Client: My target is the UPF0102 protein Cva_00563, from Alphaproteobacteria.

Target sequence: MTPYKKGRWAEKRAIVILRLKGYKILAERFKTPVGEIDVIASKRKQLVFVEVKNRPSLSEALDSLSLLQRKRIVQAAKMYLAKHPRWITGEIRFDVIAFWPWRWQHLQNAWNEI

Starting binder sequence: MEEEEEEFLVELATRLGRKALRKALRAARRSGGGDPAALIDAAISIAIKILDVLEELEEAEEEEEQ

Predicted complex (target, then binder):
């Protein structure tokens, strides 16, 4: 199975996690010229930008989230907010959902760069 | 896999996870206990396992079609 297809299955799992926790999925694979966000979701007045990582271990998943990737996600989030200004006054959150063999973790507020 | 098929699989896993959660919460009410956070995590684990199986089946089908 290709890395592209493995990434799509990880995103499917993340969407299921979010839906079971009561989140509404607003967008998947939100692409911009400056970056991409795997999943955008909301719950109550919170808007959450989610990065999905699938690695051999949790530490590798966390280490794979580079400063450059975080900056790209933040830039893409700013473009999303420009298109949906109702969220500008709401609470913004950046999360990671990490998968490794037979396990997962939803790390809320993994970084706060807006 | 087509985008409609992917969404169907996600919806199926979500629906089964919700069913498991409702059943677990009902049983916990009858026994007067249960940690809601732990029950939600258990329901998620069930739904994720369903997706694990579906991914394995897709891999097997792709190998047969080649």
């Amino acid at each position: 199975m290709t890395p592209y297809k493995k990434g799509r299955w990880a995103e499917k799992r993340a969407i299921v996690i979010l839906r079971l926790k009561g989140y509404k999925i607003l967008a998947e694979r939100f692409k911009t010229p400056v970056g991409e966000i795997d999943v955008i979701a909301s719950k109550r007045k919170q808007l959450v930008f989610v990065e999905v990582k699938n690695r051999p271990s949790l530490s590798e998943a966390l280490d794979s989230l580079s400063l450059l990737q975080r900056k790209r996600i933040v830039q893409a989030a700013k473009m999303y907010l420009a298109k949906h200004p109702r969220w500008i006054t709401g609470e913004i959150r950046f999360d990671v959902i990490a998968f490794w063999p037979w396990r997962w973790q939803h790390l809320q507020n993994a970084w706060n760069e807006i | 896999m087509e985008e409609e098929e992917e969404e169907f699989l996600v919806e199926l896993a979500t629906r089964l996870g919700r069913k498991a959660l409702r059943k677990a919460l009902r049983a916990a009410r009858r026994s007067g206990g249960g940690d809601p956070a732990a029950l939600i995590d258990a329901a998620i684990s069930i739904a994720i396992k369903i997706l694990d199986v579906l991914e394995e089946l897709e891999e097997a089908e792709e190998e047969e079609e080649q």

Consultant: Every structure and outcome here is a computed prediction, untested by experiment.

Client: The first round makes V10I and A43R. Binder Val10 rests against target Lys12 and Ile15, while binder Ala43 grazes target Leu20. I need something at least as good as the starting baseline. Does this clear that bar?

Consultant: No, predicted binding falls far short, with no reliable pose. Either larger side chain might crowd the interface.

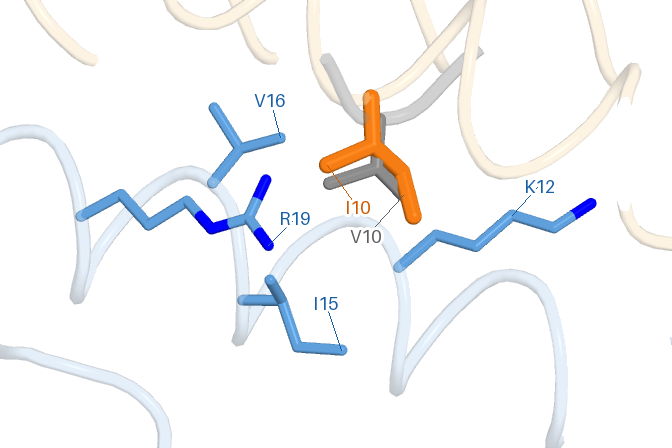
V10I beside Lys12, Ile15, Val16 and Arg19, with the old side chain gray, the new one orange and target residues blue. These views use one predicted model apiece and draw its polar contacts as dashes; the text follows the consensus of the predictions, so the two can differ.

Client: Should I prioritize S45N with L51F? Ser45 just brushes target Trp104, and Leu51 sits against target Trp9, Lys12, Arg13 and Val16.

Consultant: Yes, predicted binding rises, making this the baseline. Asn45 hydrogen-bonds to Trp104, and Phe51 keeps leucine's partners. Its ring may better cover the tryptophan and the nonpolar stems of lysine and arginine, though either replacement could be responsible.

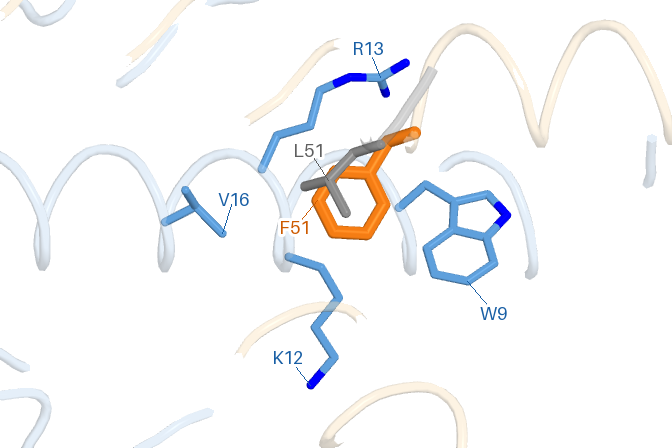
L51F with target Trp9, Lys12, Arg13 and Val16.

Client: Where does E6M with I48L stand? Glu6 forms a salt bridge with target Arg8 and touches Trp9 and Lys12; Ile48 contacts target Arg13 and Val16.

Consultant: Ahead in the predictions, so both carry forward. Met6 lies along Arg8, Trp9 and Lys12, while Leu48 additionally reaches Ile17 and Trp104. Binder Glu3 now pairs with Arg8 and Lys12. Broader nonpolar coverage plausibly helps.

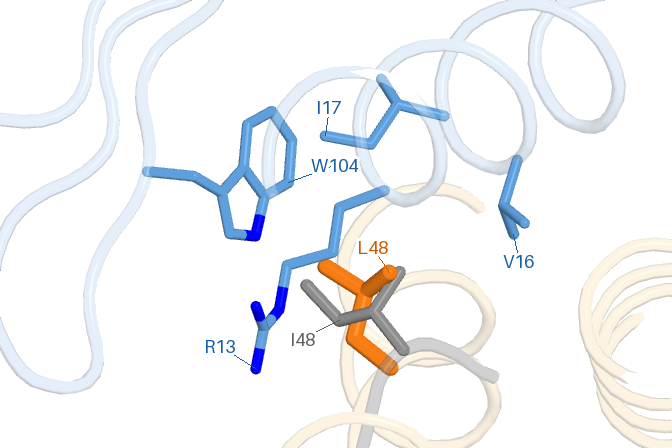
I48L with target Arg13, Val16, Ile17 and Trp104.

Client: Next come E7D, L9I, D52G and E55Q. On the target, Glu7 pairs with Lys12 near Glu28, Leu9 touches Trp9, and Asp52 and Glu55 pair with Arg13. Glu55 also contacts Met1 and Trp9. Does this meet the baseline?

Consultant: Yes, it is predicted to surpass it, and becomes the new baseline. Asp7 and Ile9 keep their predecessors' partners, Gly52 makes no lasting contact, and Gln55 touches Trp9 and hydrogen-bonds to Arg13. Salt bridges to Arg13 seem dispensable, but the contacts don't explain the gain.

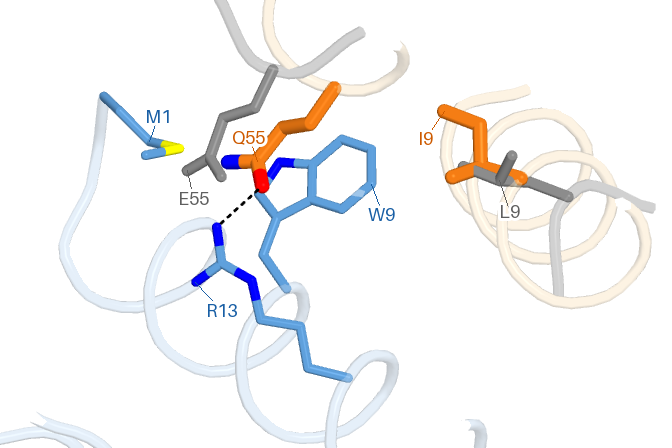
E55Q and L9I near target Met1, Trp9 and Arg13, with the old binder laid onto the new pose.

Client: Is E11D with I50A worth prioritizing? Glu11 pairs with target Arg19; Ile50 has no stable target contact.

Consultant: Not particularly; predicted binding is about unchanged, so the baseline stays. Asp11 keeps the salt bridge, suggesting either acid will serve, and Ala50 remains uninvolved.

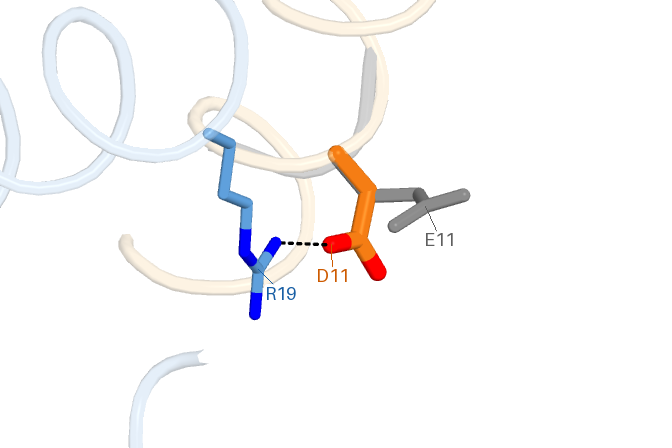
E11D with target Arg19.

Client: How does A43R with F51N compare? Ala43 skims target Leu20, and Phe51 covers target Trp9, Lys12, Arg13 and Val16.

Consultant: Far behind in predicted binding, without a dependable pose. Small, polar asparagine probably cannot replace the ring's packing, but Arg43 also appeared in an earlier steep loss and may contribute.

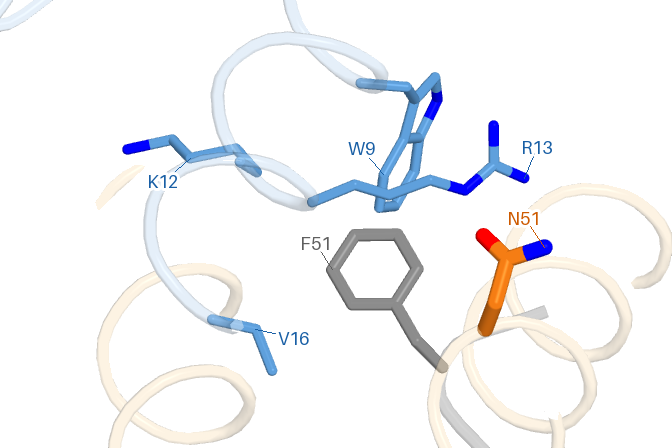
F51N laid onto the earlier design's pose, with target Trp9, Lys12, Arg13 and Val16.

Client: Does T14Q with I44L clear the bar? Thr14 leans on target Arg19, and Ile44 nestles among target Ile17, Leu20, Lys21 and Trp104.

Consultant: No, the prediction falls far short and gives no trustworthy pose. Leucine is as hydrophobic as isoleucine, so branching may matter here, or the longer Gln14 may fit poorly.

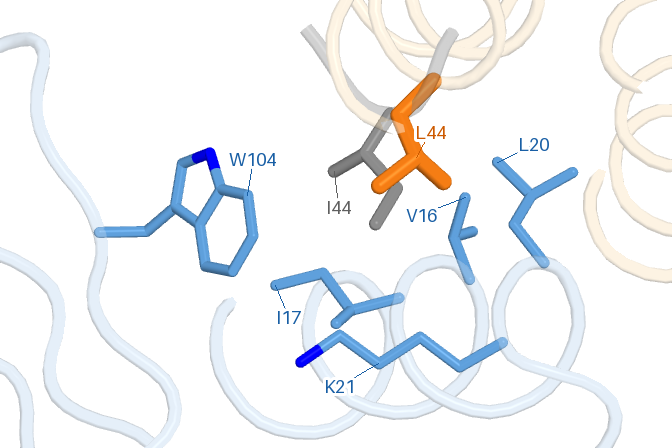
I44L laid onto the earlier design's pose, with target Val16, Ile17, Leu20, Lys21 and Trp104.

Client: Should I favor E3Y with F51W? Glu3 pairs with target Arg8 and Lys12, close to Glu28; Phe51 occupies the patch beside target Trp9.

Consultant: No, expected binding drops sharply. Tyr3 trades the salt bridges for packing on Arg8 and a hydrogen bond to target Tyr4. Trp51 keeps the same partners, but binder Leu48 loses target Val16, hinting that the bigger ring displaces its neighbor.

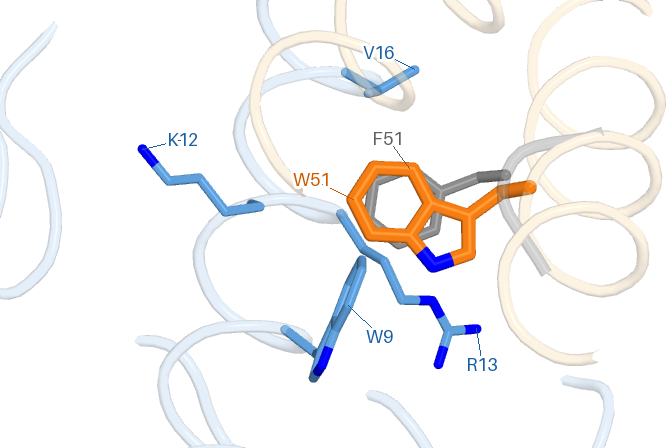
F51W with target Trp9, Lys12, Arg13 and Val16.

Client: Where do E2F and A13R leave us? Glu2 has no persistent target contact, and Ala13 lightly touches target Val16.

Consultant: Far behind the baseline, by prediction, with no credible pose. Arginine may be too bulky there, and brings positive charge toward an already basic target helix. Phe2 cannot be excluded as the cause.

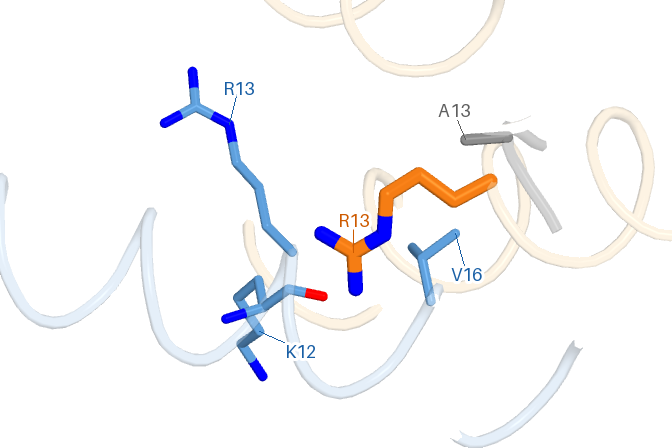
A13R laid onto the earlier design's pose, with target Lys12, Arg13 and Val16.

Client: Is E2D with V10Q at least as good? Glu2 stays clear of the target, while Val10 now sits against target Lys12 and Val16.

Consultant: No, it is predicted to be far weaker, and its placement is uncertain. I suspect the longer, polar glutamine suits valine's nonpolar site poorly, though Asp2 accompanies it.

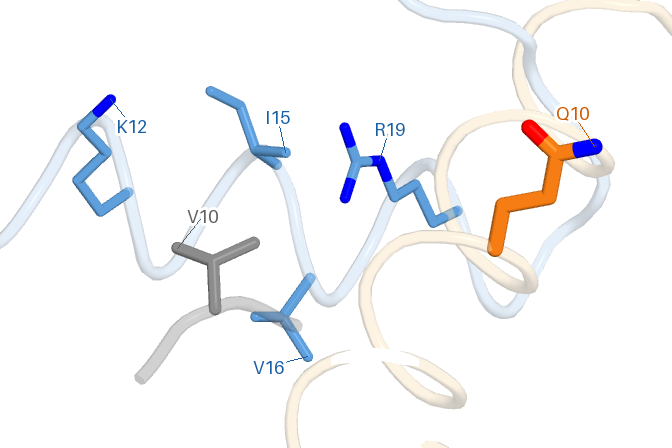
V10Q laid onto the earlier design's pose, with target Lys12, Ile15, Val16 and Arg19.

Client: Should E3M with R18V get priority? Glu3 pairs with target Arg8 and Lys12, and Arg18 lies on target Leu20.

Consultant: No particular reason; modelled binding barely moves, and the baseline stands. Met3 packs against Arg8, and Val18 still meets Leu20. Glu3's salt bridges look optional, so losing them probably does not explain the E3Y and F51W result.

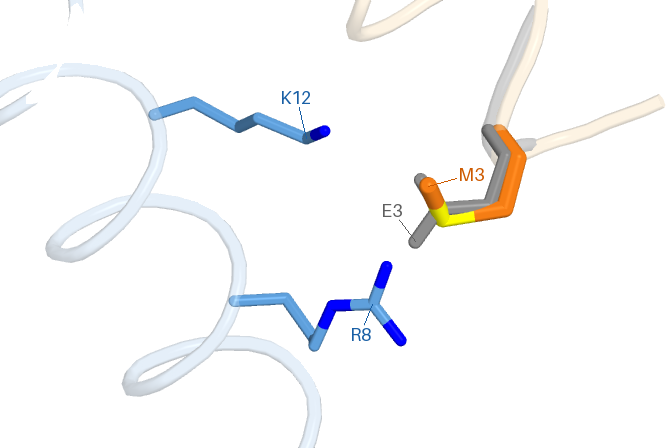
E3M with target Arg8 and Lys12.

Client: Where does L48H with E62A rank? Leu48 spans target Arg13, Val16, Ile17 and Trp104; Glu62 pairs with target Lys5.

Consultant: Behind in predicted binding. His48 retains only Ile17 and Trp104, and Ala62 gives up the salt bridge. Poorer packing by the polar ring or the missing charge pair could account for it.

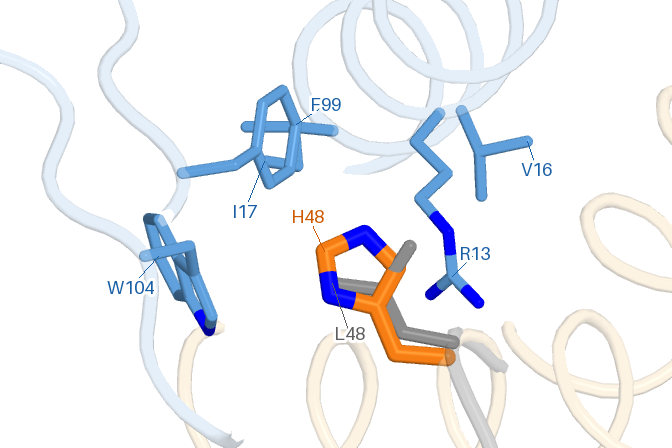
L48H with target Arg13, Val16, Ile17, Phe99 and Trp104.

Client: Does E2D with V10H reach the bar? Again, Glu2 lacks a regular partner, and Val10 contacts target Lys12 and Val16.

Consultant: No, predicted binding is far lower. Asp2 pairs with target Lys5, while His10 leaves Lys12, touches Ile15, Val16 and Arg19, and hydrogen-bonds to Arg19. Binder Arg18 also ends up near that arginine. The new bonds may not offset repulsion or a poorer fit.

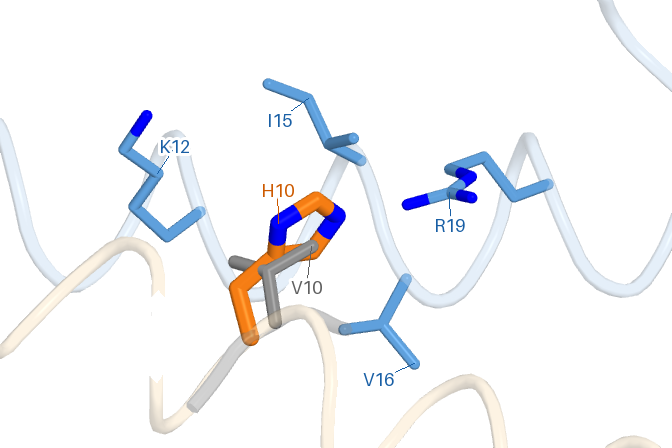
V10H with target Lys12, Ile15, Val16 and Arg19.

Client: Would you prioritize R18F with E59D? Arg18 contacts target Leu20, and Glu59 contacts target Met1.

Consultant: There is little reason to; predicted binding holds steady, so neither is kept. Phe18 lies against Arg19 and Leu20, while Asp59 only grazes Met1, Lys5 and Trp9. Both positions seem tolerant.

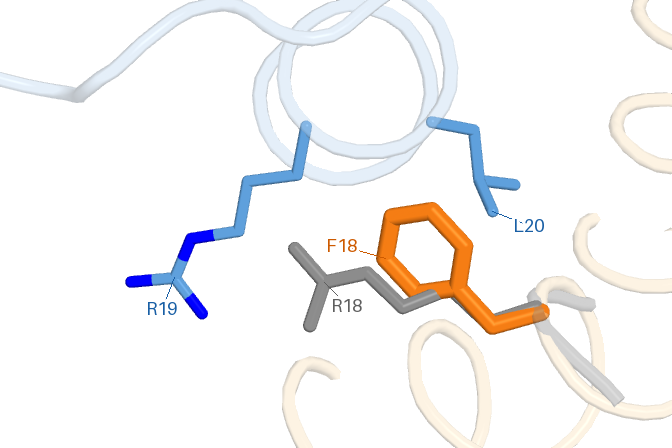
R18F with target Arg19 and Leu20.

Client: And where does V10E with F51L stand? Both original residues touch target Lys12 and Val16, and Phe51 also covers Trp9 and Arg13.

Consultant: Behind the baseline, as modelled. Glu10 pairs with Lys12 and Arg19 but approaches the like-charged target Glu28, and binder Glu11 loses Arg19. Neither new residue packs on Val16, so the added charge may not repay the lost nonpolar contact.

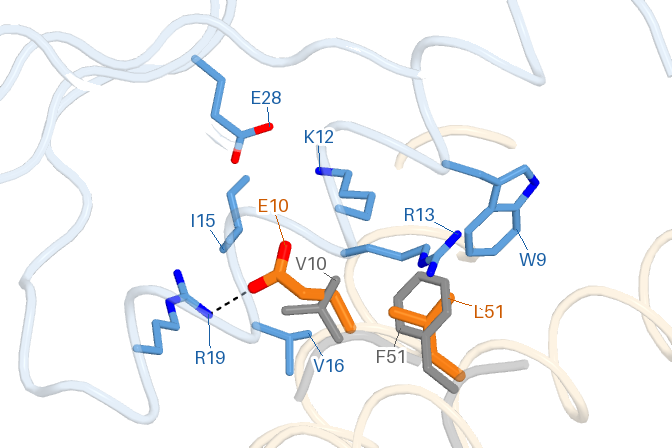
V10E and F51L with target Trp9, Lys12, Arg13, Ile15, Val16, Arg19 and Glu28.

Client: Do E3N, M6Y, I44A and L48A together meet the bar? Glu3 and Met6 engage target Arg8 and Lys12, with Met6 also on Trp9. Ile44 and Leu48 cover the target from Arg13 to Lys21, plus Trp104.

Consultant: No, predicted binding falls far short, and no convincing pose emerges. The alanines probably strip away central hydrophobic packing, although Asn3 and Tyr6 may share responsibility.

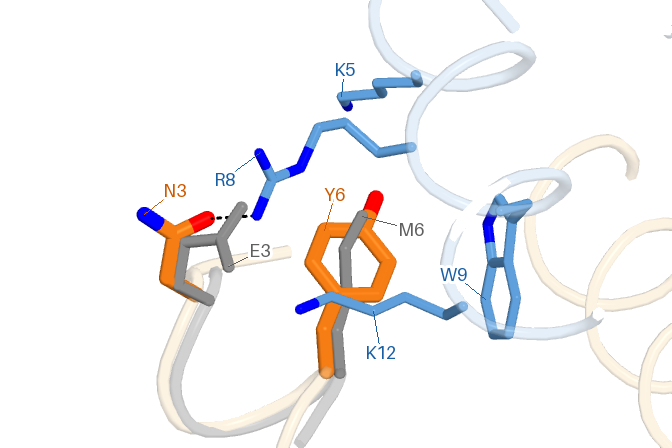
M6Y and E3N near target Lys5, Arg8, Trp9 and Lys12.

Client: Which design is best overall?

Consultant: The fourth round's, carrying E6M, E7D, L9I, S45N, I48L, L51F, D52G and E55Q. It is predicted to bind far better than the start, with a confidently modelled interface.

Final sequence: MEEEEMDFIVELATRLGRKALRKALRAARRSGGGDPAALIDAAINIALKIFGVLQELEEAEEEEEQ

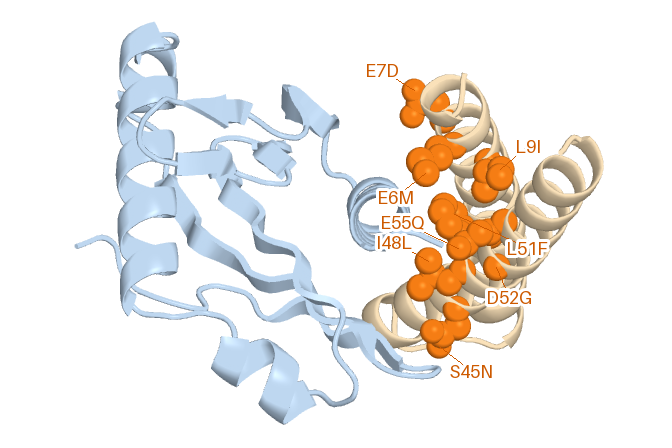
The final complex, with target pale blue, binder pale orange and side chains differing from the start as orange spheres.

Client: What does this target want from a binder?

Consultant: The predictions favor well-fitted nonpolar side chains along the target helix from Arg8 to Lys21 and against Trp104. On the binder, that means flexible Met6, compact Val10, branched Ile44 and Leu48, and aromatic Phe51. Around them, they favor amides at 45 and 55 for hydrogen bonds to target Trp104 and Arg13, and acids at 7, 11 and perhaps 62 facing target Lys12, Arg19 and Lys5. Binder positions 3, 18, 50 and 59 allow some variation.

Replacements always came in groups, so individual roles remain inferences. Still, the predictions argue against larger or polar residues at 10, arginine at 13 or 43, reshaping or shrinking 44, histidine or alanine at 48, departing from phenylalanine at 51, and trading central packing for extra salt bridges.